# Designing a minibinder for an HTH hxlR-type protein

The target is an HTH hxlR-type domain-containing protein from Actinomycetes.

Target sequence: MASRGPLDPRCGIARSLDLLGERWALLVVREALLGHTRFSQFRARLGLSPDVLTARLDSLVAAGVLERSTYREDGARERVEYLLTDAGRNLAPVLAALAVWGDEHDPHPDGAARRFSVAASGEPVRVAFVTGDGHVVEPADVEMVPRAGD

Starting minibinder: GKYEIYLKADLDSKDGNDIKELEKKFKDVIKRVKEEGIDNVKVEVIAKIPKEKKDELEDLMYEFIYWAHQLKKELGELNGKLEAKLTFKEN

A model of the two together, with the target as the first chain:
């Protein structure tokens, strides 16, 4: 049952790509992680046409990565925001890994553009493989294996 | 017989409810499209927002695009057509 052809429907990577596999999808999530919530902020940051950005935001809402919220602050006009869900915030390690890989294999002459930190303290963090008892493992010592017998 | 809807809406930004009003009007049209099998929709929205309030103009324009996108998706399931126009008007 494990392999019936080129695509395994159980593959989490493949299913994630069905939701996130367009370049703009993860870049919108990056902007949301930076605290941007309004359409105009995303557009200014990414330079997308309104139609393209609308479609990306709608897809991320449909995937449960973002949610739309309409609210009014004290005495102000109505405002629409696109907020990260818990599922969306859980993409932070994915984006961090992509950024590290990109910085390593296609470095920019001005260095890395982003870093990740603990929100409360500002302490820098990195993405790592960690065993069940808390040991950090280097990527060269990690292997991906089929999940046999499932 | 044709299965058409023509929505005309005048929005005024003075009370700050123009986004909510826009949402309500589009939701009503989407509901009718679903329930009645409408396959042609024309939407005209005229919004009274002073030119100097650029952020409000942009917010409403982007919200209009969002709801036109939702309506287009609904009509696409019926092979329908959407004509949508937003006009800004000084008062």
């Amino acid at each position: 049952m494990a392999s019936r052809g080129p695509l395994d429907p159980r593959c989490g990577i493949a299913r994630s790509l069905d939701l996130l596999g367009e370049r703009w999808a993860l870049l919108v999530v990056r902007e949301a992680l930076l605290g941007h919530t309004r359409f105009s902020q995303f557009r200014a940051r990414l330079g997308l046409s309104p139609d393209v950005l609308t479609a990306r935001l709608d897809s991320l809402v449909a995937a449960g990565v973002l949610e739309r919220s309409t609210y009014r602050e004290d005495g102000a006009r109505e405002r629409v925001e696109y907020l990260l869900t818990d599922a969306g915030r859980n993409l932070a390690p994915v984006l961090a890994a992509l950024a590290v890989w990109g910085d390593e294999h296609d470095p920019h002459p001005d260095g890395a553009a982003r870093r990740f930190s603990v929100a409360a303290s500002g302490e820098p963090v990195r993405v790592a493989f960690v065993t069940g008892d808390g040991h950090v493992v280097e990527p060269a010592d990690v292997e991906m294996v089929p999940r046999a017998g499932d | 017989g044709k299965y058409e809807i023509y929505l005309k809406a005048d929005l005024d930004s003075k009370d700050g409810n123009d986004i909510k009003e826009l949402e309500k009007k589009f939701k009503d049209v989407i509901k009718r499209v679903k329930e009645e099998g409408i396959d042609n929709v024309k939407v005209e929205v005229i919004a009274k927002i002073p030119k100097e309030k650029k952020d409000e103009l942009e917010d409403l324009m982007y919200e209009f695009i969002y709801w036109a996108h939702q309506l287009k998706k609904e009509l696409g399931e019926l092979n329908g057509k959407l004509e949508a126009k937003l006009t800004f008007k000084e008062n």

Every structure and outcome here is a computed prediction, and no binding has been measured.

## Helix 2 and its neighbors

The first variant combines E21K and Y62G. Binder Glu21, in helix 1, has no steady target contact, while Tyr62, in helix 2, rests against target Phe39, Ser40, Arg43 and Pro50 and hydrogen-bonds to Arg43. The pair is predicted to be helpful, and the variant becomes the current lead. Lys21 makes no steady contact either, and Gly62 only grazes the target, but binder Asp55 and Glu58 now reach target Ser40. Removing the ring may let the helix settle differently, though neither replacement is tested alone.

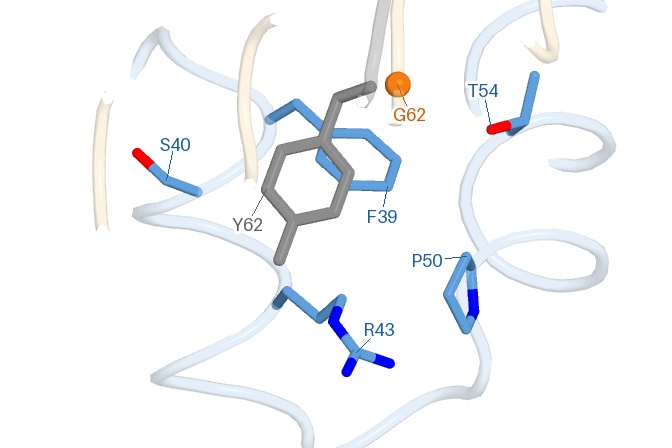
Y62G beside target Phe39, Ser40, Arg43 and Pro50, with the old side chain gray, the new one orange and target residues blue. Dashes in these pictures mark polar contacts in a single prediction; only those that persist from model to model count as bonds in the text.

I19N replaces a helix 1 isoleucine that leans on target Glu78. The variant scores level with the current lead and is set aside. Asn19 hydrogen-bonds to the Glu78 backbone and touches target Val80, apparently an even trade.

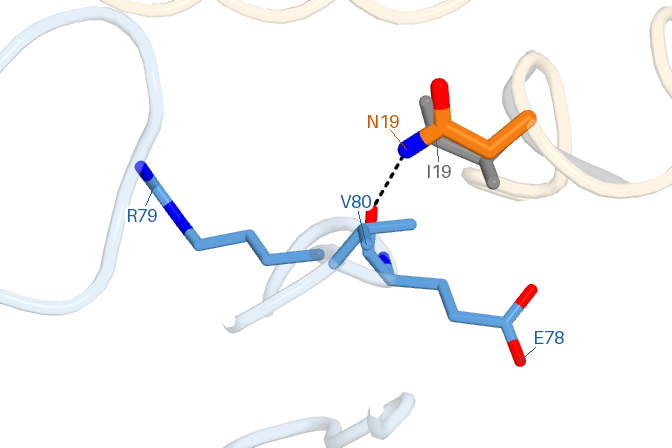
I19N with target Glu78, Arg79 and Val80.

Next come I65R and Y66F, in helix 2. Binder Ile65 lies against target Pro50 and Thr54, and Tyr66 against target Arg68. Together they are predicted to be harmless, leaving the current lead unchanged. Both new residues keep those contacts, and Arg65 adds a salt bridge to target Asp51, without a net gain.

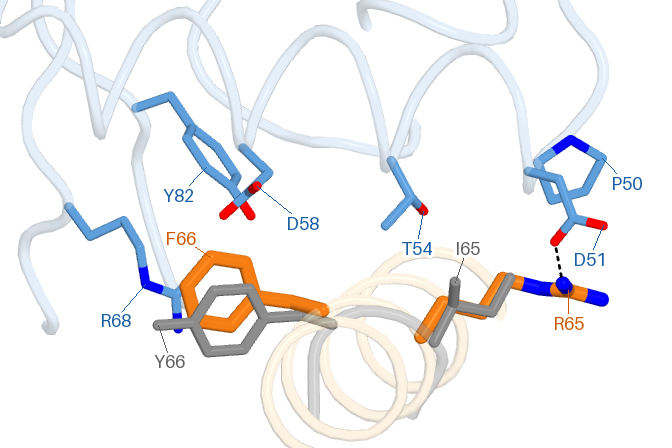
I65R and Y66F near target Pro50, Asp51, Thr54 and Arg68.

K53L and D59W remove two binder charges. Lys53, in a loop, sits near the like-charged target Arg77; Asp59 forms a salt bridge with target Arg38 and hydrogen bonds with Ser40. This variant is far less likely to bind, by the model, which cannot place it reliably. Tryptophan probably suits that polar site poorly, although K53L may share the blame.

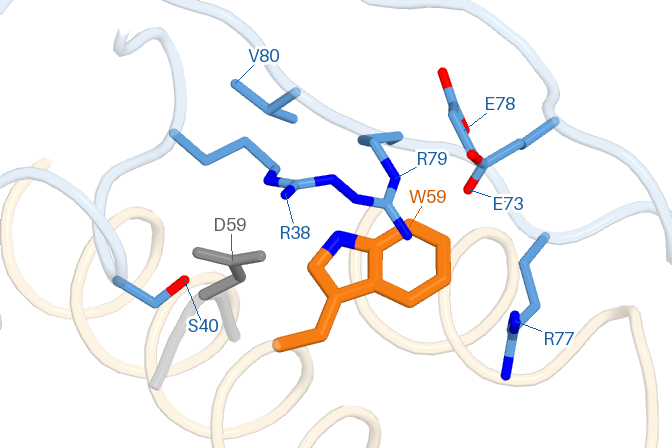
D59W near target Arg38, Ser40 and Arg77.

E58Q and E63D alter two helix 2 glutamates. Binder Glu58 touches target Ser40 and pairs with Arg43, while Glu63 pairs with target Arg68 and touches Val80. The combination is predicted to destabilize the complex. Asp63 retains its contacts, but neutral Gln58 offers Arg43 a hydrogen bond in place of a salt bridge. That lost charge is a plausible cause, as is the disappearance of the bridge from binder Asp59 to target Arg38.

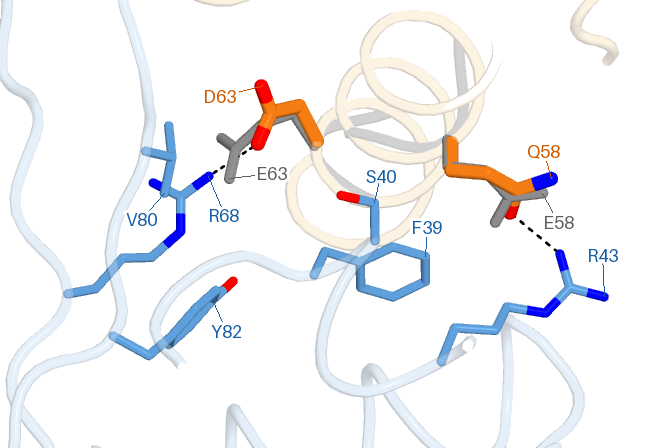
E58Q and E63D with target Ser40, Arg43, Arg68 and Val80.

E63A removes the side chain that meets target Arg68 and Val80. Predicted binding is about the same, so the current lead keeps Glu63. Ala63 hardly reaches Arg68, but binder Glu23 takes over the salt bridge, which may explain the tolerance.

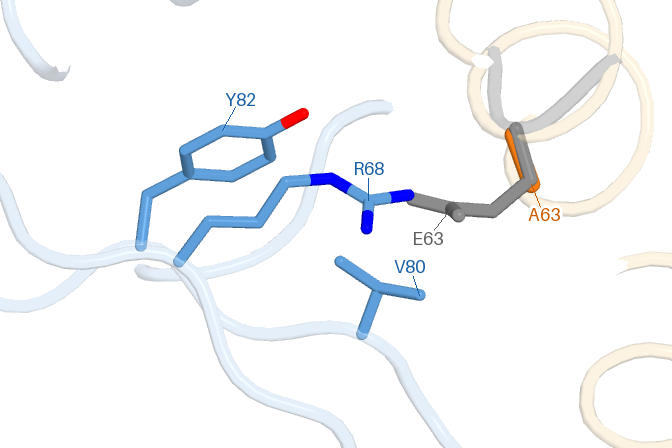
E63A facing target Arg68, Val80 and Tyr82.

L60T is paired with I65R. Binder Leu60, in helix 2, has no steady partner on the target, and Ile65 touches target Pro50 and Thr54. The variant is predicted to bind more tightly and becomes the current lead. Thr60 hydrogen-bonds to target Arg77, while Arg65 keeps the packing and reaches target Asp51. Since I65R brought no gain alongside Y66F, the threonine is the likelier contributor.

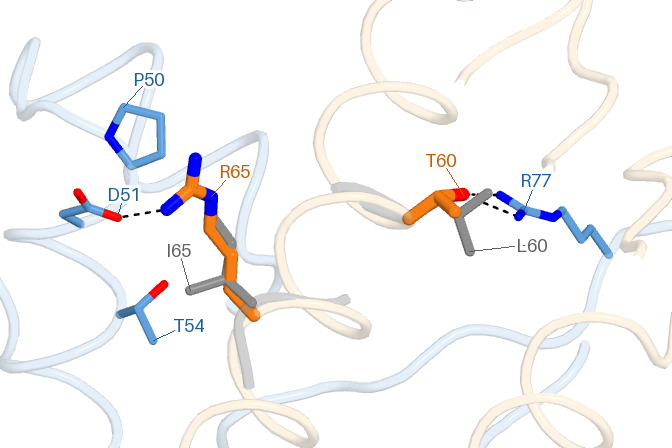
L60T and I65R with target Pro50, Asp51, Thr54 and Arg77.

## Facing target Arg43, Asp58 and Arg77

E58R reverses the charge of the binder residue that touches target Ser40 and pairs with Arg43. It is predicted to be very harmful. No dependable binding arrangement emerges, probably because the new arginine repels Arg43.

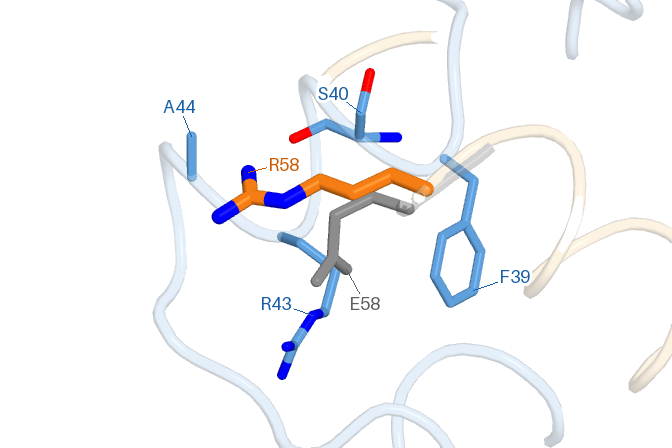
E58R, laid onto the current lead's pose, near target Ser40 and Arg43.

E58Y changes that same partner of Arg43, while Y66R replaces the binder ring resting on target Arg68. The variant scores far below the current lead. With no trustworthy pose, the reasons are conjecture: Tyr58 cannot form the salt bridge, and Arg66 would put a positive charge beside Arg68. Either could be enough.

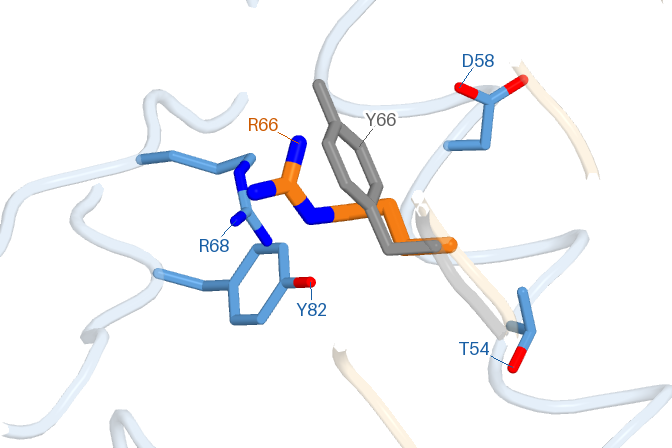
Y66R, laid onto the current lead's pose, near target Asp58, Arg68 and Tyr82.

T60L and Q70H change two hydrogen-bonding residues in helix 2: Thr60 bonds to target Arg77, and Gln70 to target Asp58. The model expects this variant to bind more weakly. His70 preserves its bond, whereas Leu60 has no steady contact and binder Ile19 also loses touch with Arg77. A looser hold on that arginine is the likely cost.

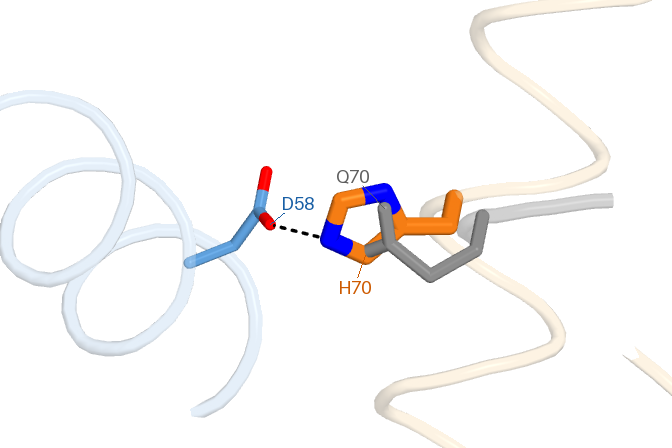
Q70H beside target Asp58.

T60D puts an acid in place of the hydroxyl that bonds to target Arg77. The replacement is predicted to destabilize the complex. Asp60 does form salt bridges with target Arg77 and Arg79, but binder Asp18 and Ile19 lose Arg77, and Gly16 loses its backbone bond to target Glu78. An attractive charge pair can apparently cost more in neighboring contacts than it earns.

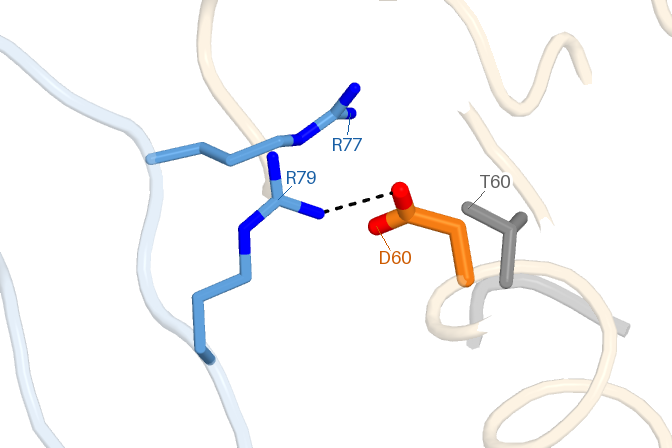
T60D with target Arg77 and Arg79.

Q70H now comes alone, replacing the glutamine that bonds to target Asp58. It is predicted to be harmless, and the current lead stays as it is. His70 keeps the hydrogen bond and also presses against Asp58. This points to T60L as the cause of the earlier pair's decline.

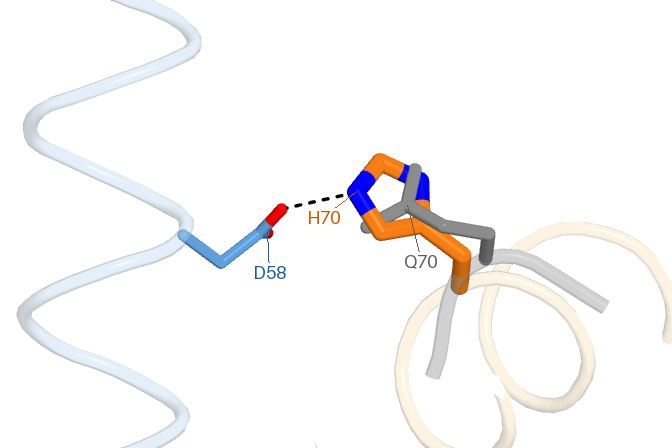
Q70H on its own, facing target Asp58.

## The loop before helix 1 and the surrounding fold

G16E adds a side chain to a binder loop glycine whose backbone hydrogen-bonds to target Arg72 and Glu78. The variant scores above the current lead and takes its place. Glu16 keeps the Glu78 backbone bond, gives up the one to Arg72 and nestles against target Gly75. It forms no salt bridge, so the benefit may come from a closer fit between the loops.

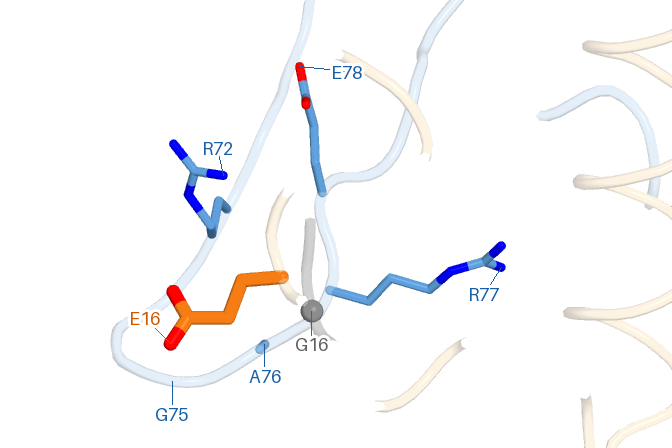
G16E beside target Arg72, Gly75 and Glu78.

Y66F, this time alone, removes the hydroxyl from the binder ring lying on target Arg68. The complex is predicted to be about as stable, and Tyr66 is retained. Phe66 makes the same contact, suggesting that the hydroxyl contributes little.

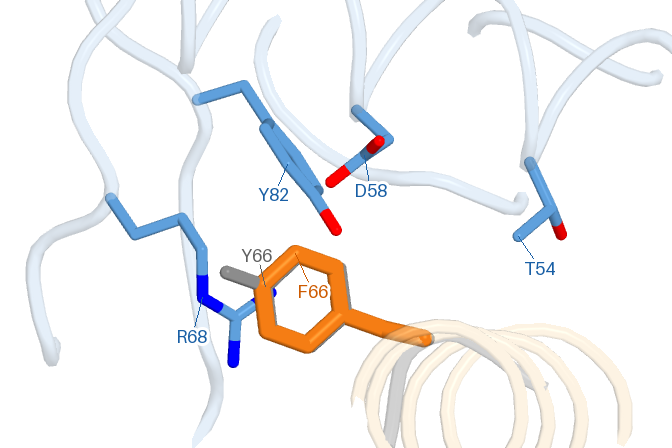
Y66F with target Asp58, Arg68 and Tyr82.

L86F enlarges a residue in binder strand 3 that has no steady target contact. By the model, the variant is much less likely to bind. Phe86 also stays clear of the target, yet binder Ser13, Glu16 and Asn17 lose contacts with target Arg77, Glu78 and Arg72, respectively. The larger ring may disturb the binder's fold and shift this loop.

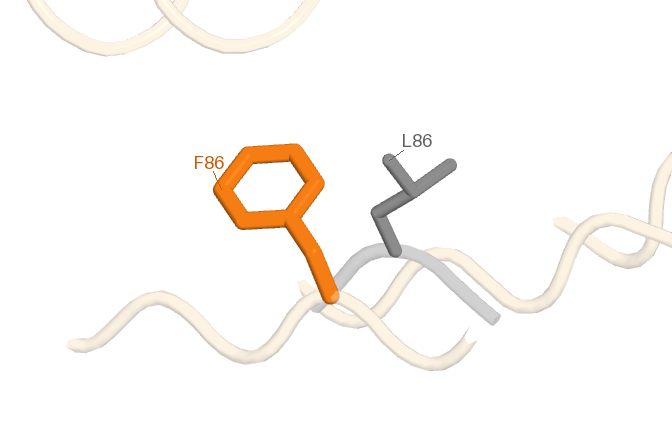
L86F, with no target residue close enough to draw.

K27D reverses a charge in binder helix 1, also without steady target contact. This is predicted to be very harmful. Asp27 gains no partner, and binder Asn17 loses its bond to target Arg72. The contacts do not explain so large a drop, though aspartate's poor fit in helices could contribute.

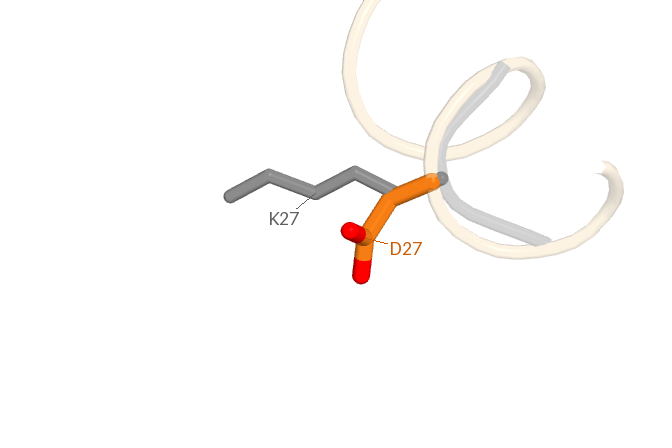
K27D, with no target residue near enough to show.

## What this target wants from a binder

The best design carries G16E, E21K, L60T, Y62G and I65R. It scores far above the start, and the model is confident in its interface.

Final minibinder: GKYEIYLKADLDSKDENDIKKLEKKFKDVIKRVKEEGIDNVKVEVIAKIPKEKKDELEDTMGEFRYWAHQLKKELGELNGKLEAKLTFKEN

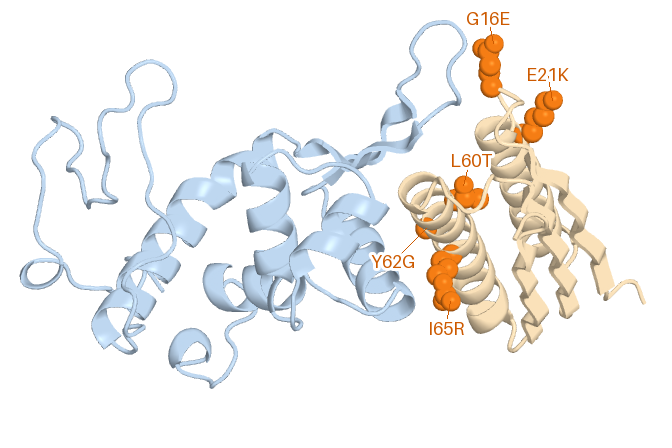
The final complex, with the target pale blue, the binder pale orange and side chains that differ from the start as orange spheres.

The predictions favor a binder whose helix 2 meets the target's arginines with well-placed polar groups. Binder position 58 appears to need an acid facing target Arg43, and position 59 probably suits one beside Arg38 and Ser40. At position 60, threonine's small, neutral hydroxyl serves target Arg77 better than leucine or aspartate. Glycine works at 62, though it was tested only with Lys21.

Further along, binder Arg65 spans target Pro50, Asp51 and Thr54, and either tyrosine or phenylalanine at 66 covers Arg68. His69, Gln70 and Lys73 engage target Asp58, with histidine also acceptable at 70. Position 63 tolerates alanine. A second patch, from binder Ser13 to Lys20, holds the target loop from Arg72 to Glu78 and favors glutamate over glycine at 16.

The predictions argue against a positive charge at binder position 58 and, less certainly, against bulky rings at 58 or 59 and arginine at 66. They also favor keeping Lys27 and Leu86, where the replacements tried are costly even without touching the target.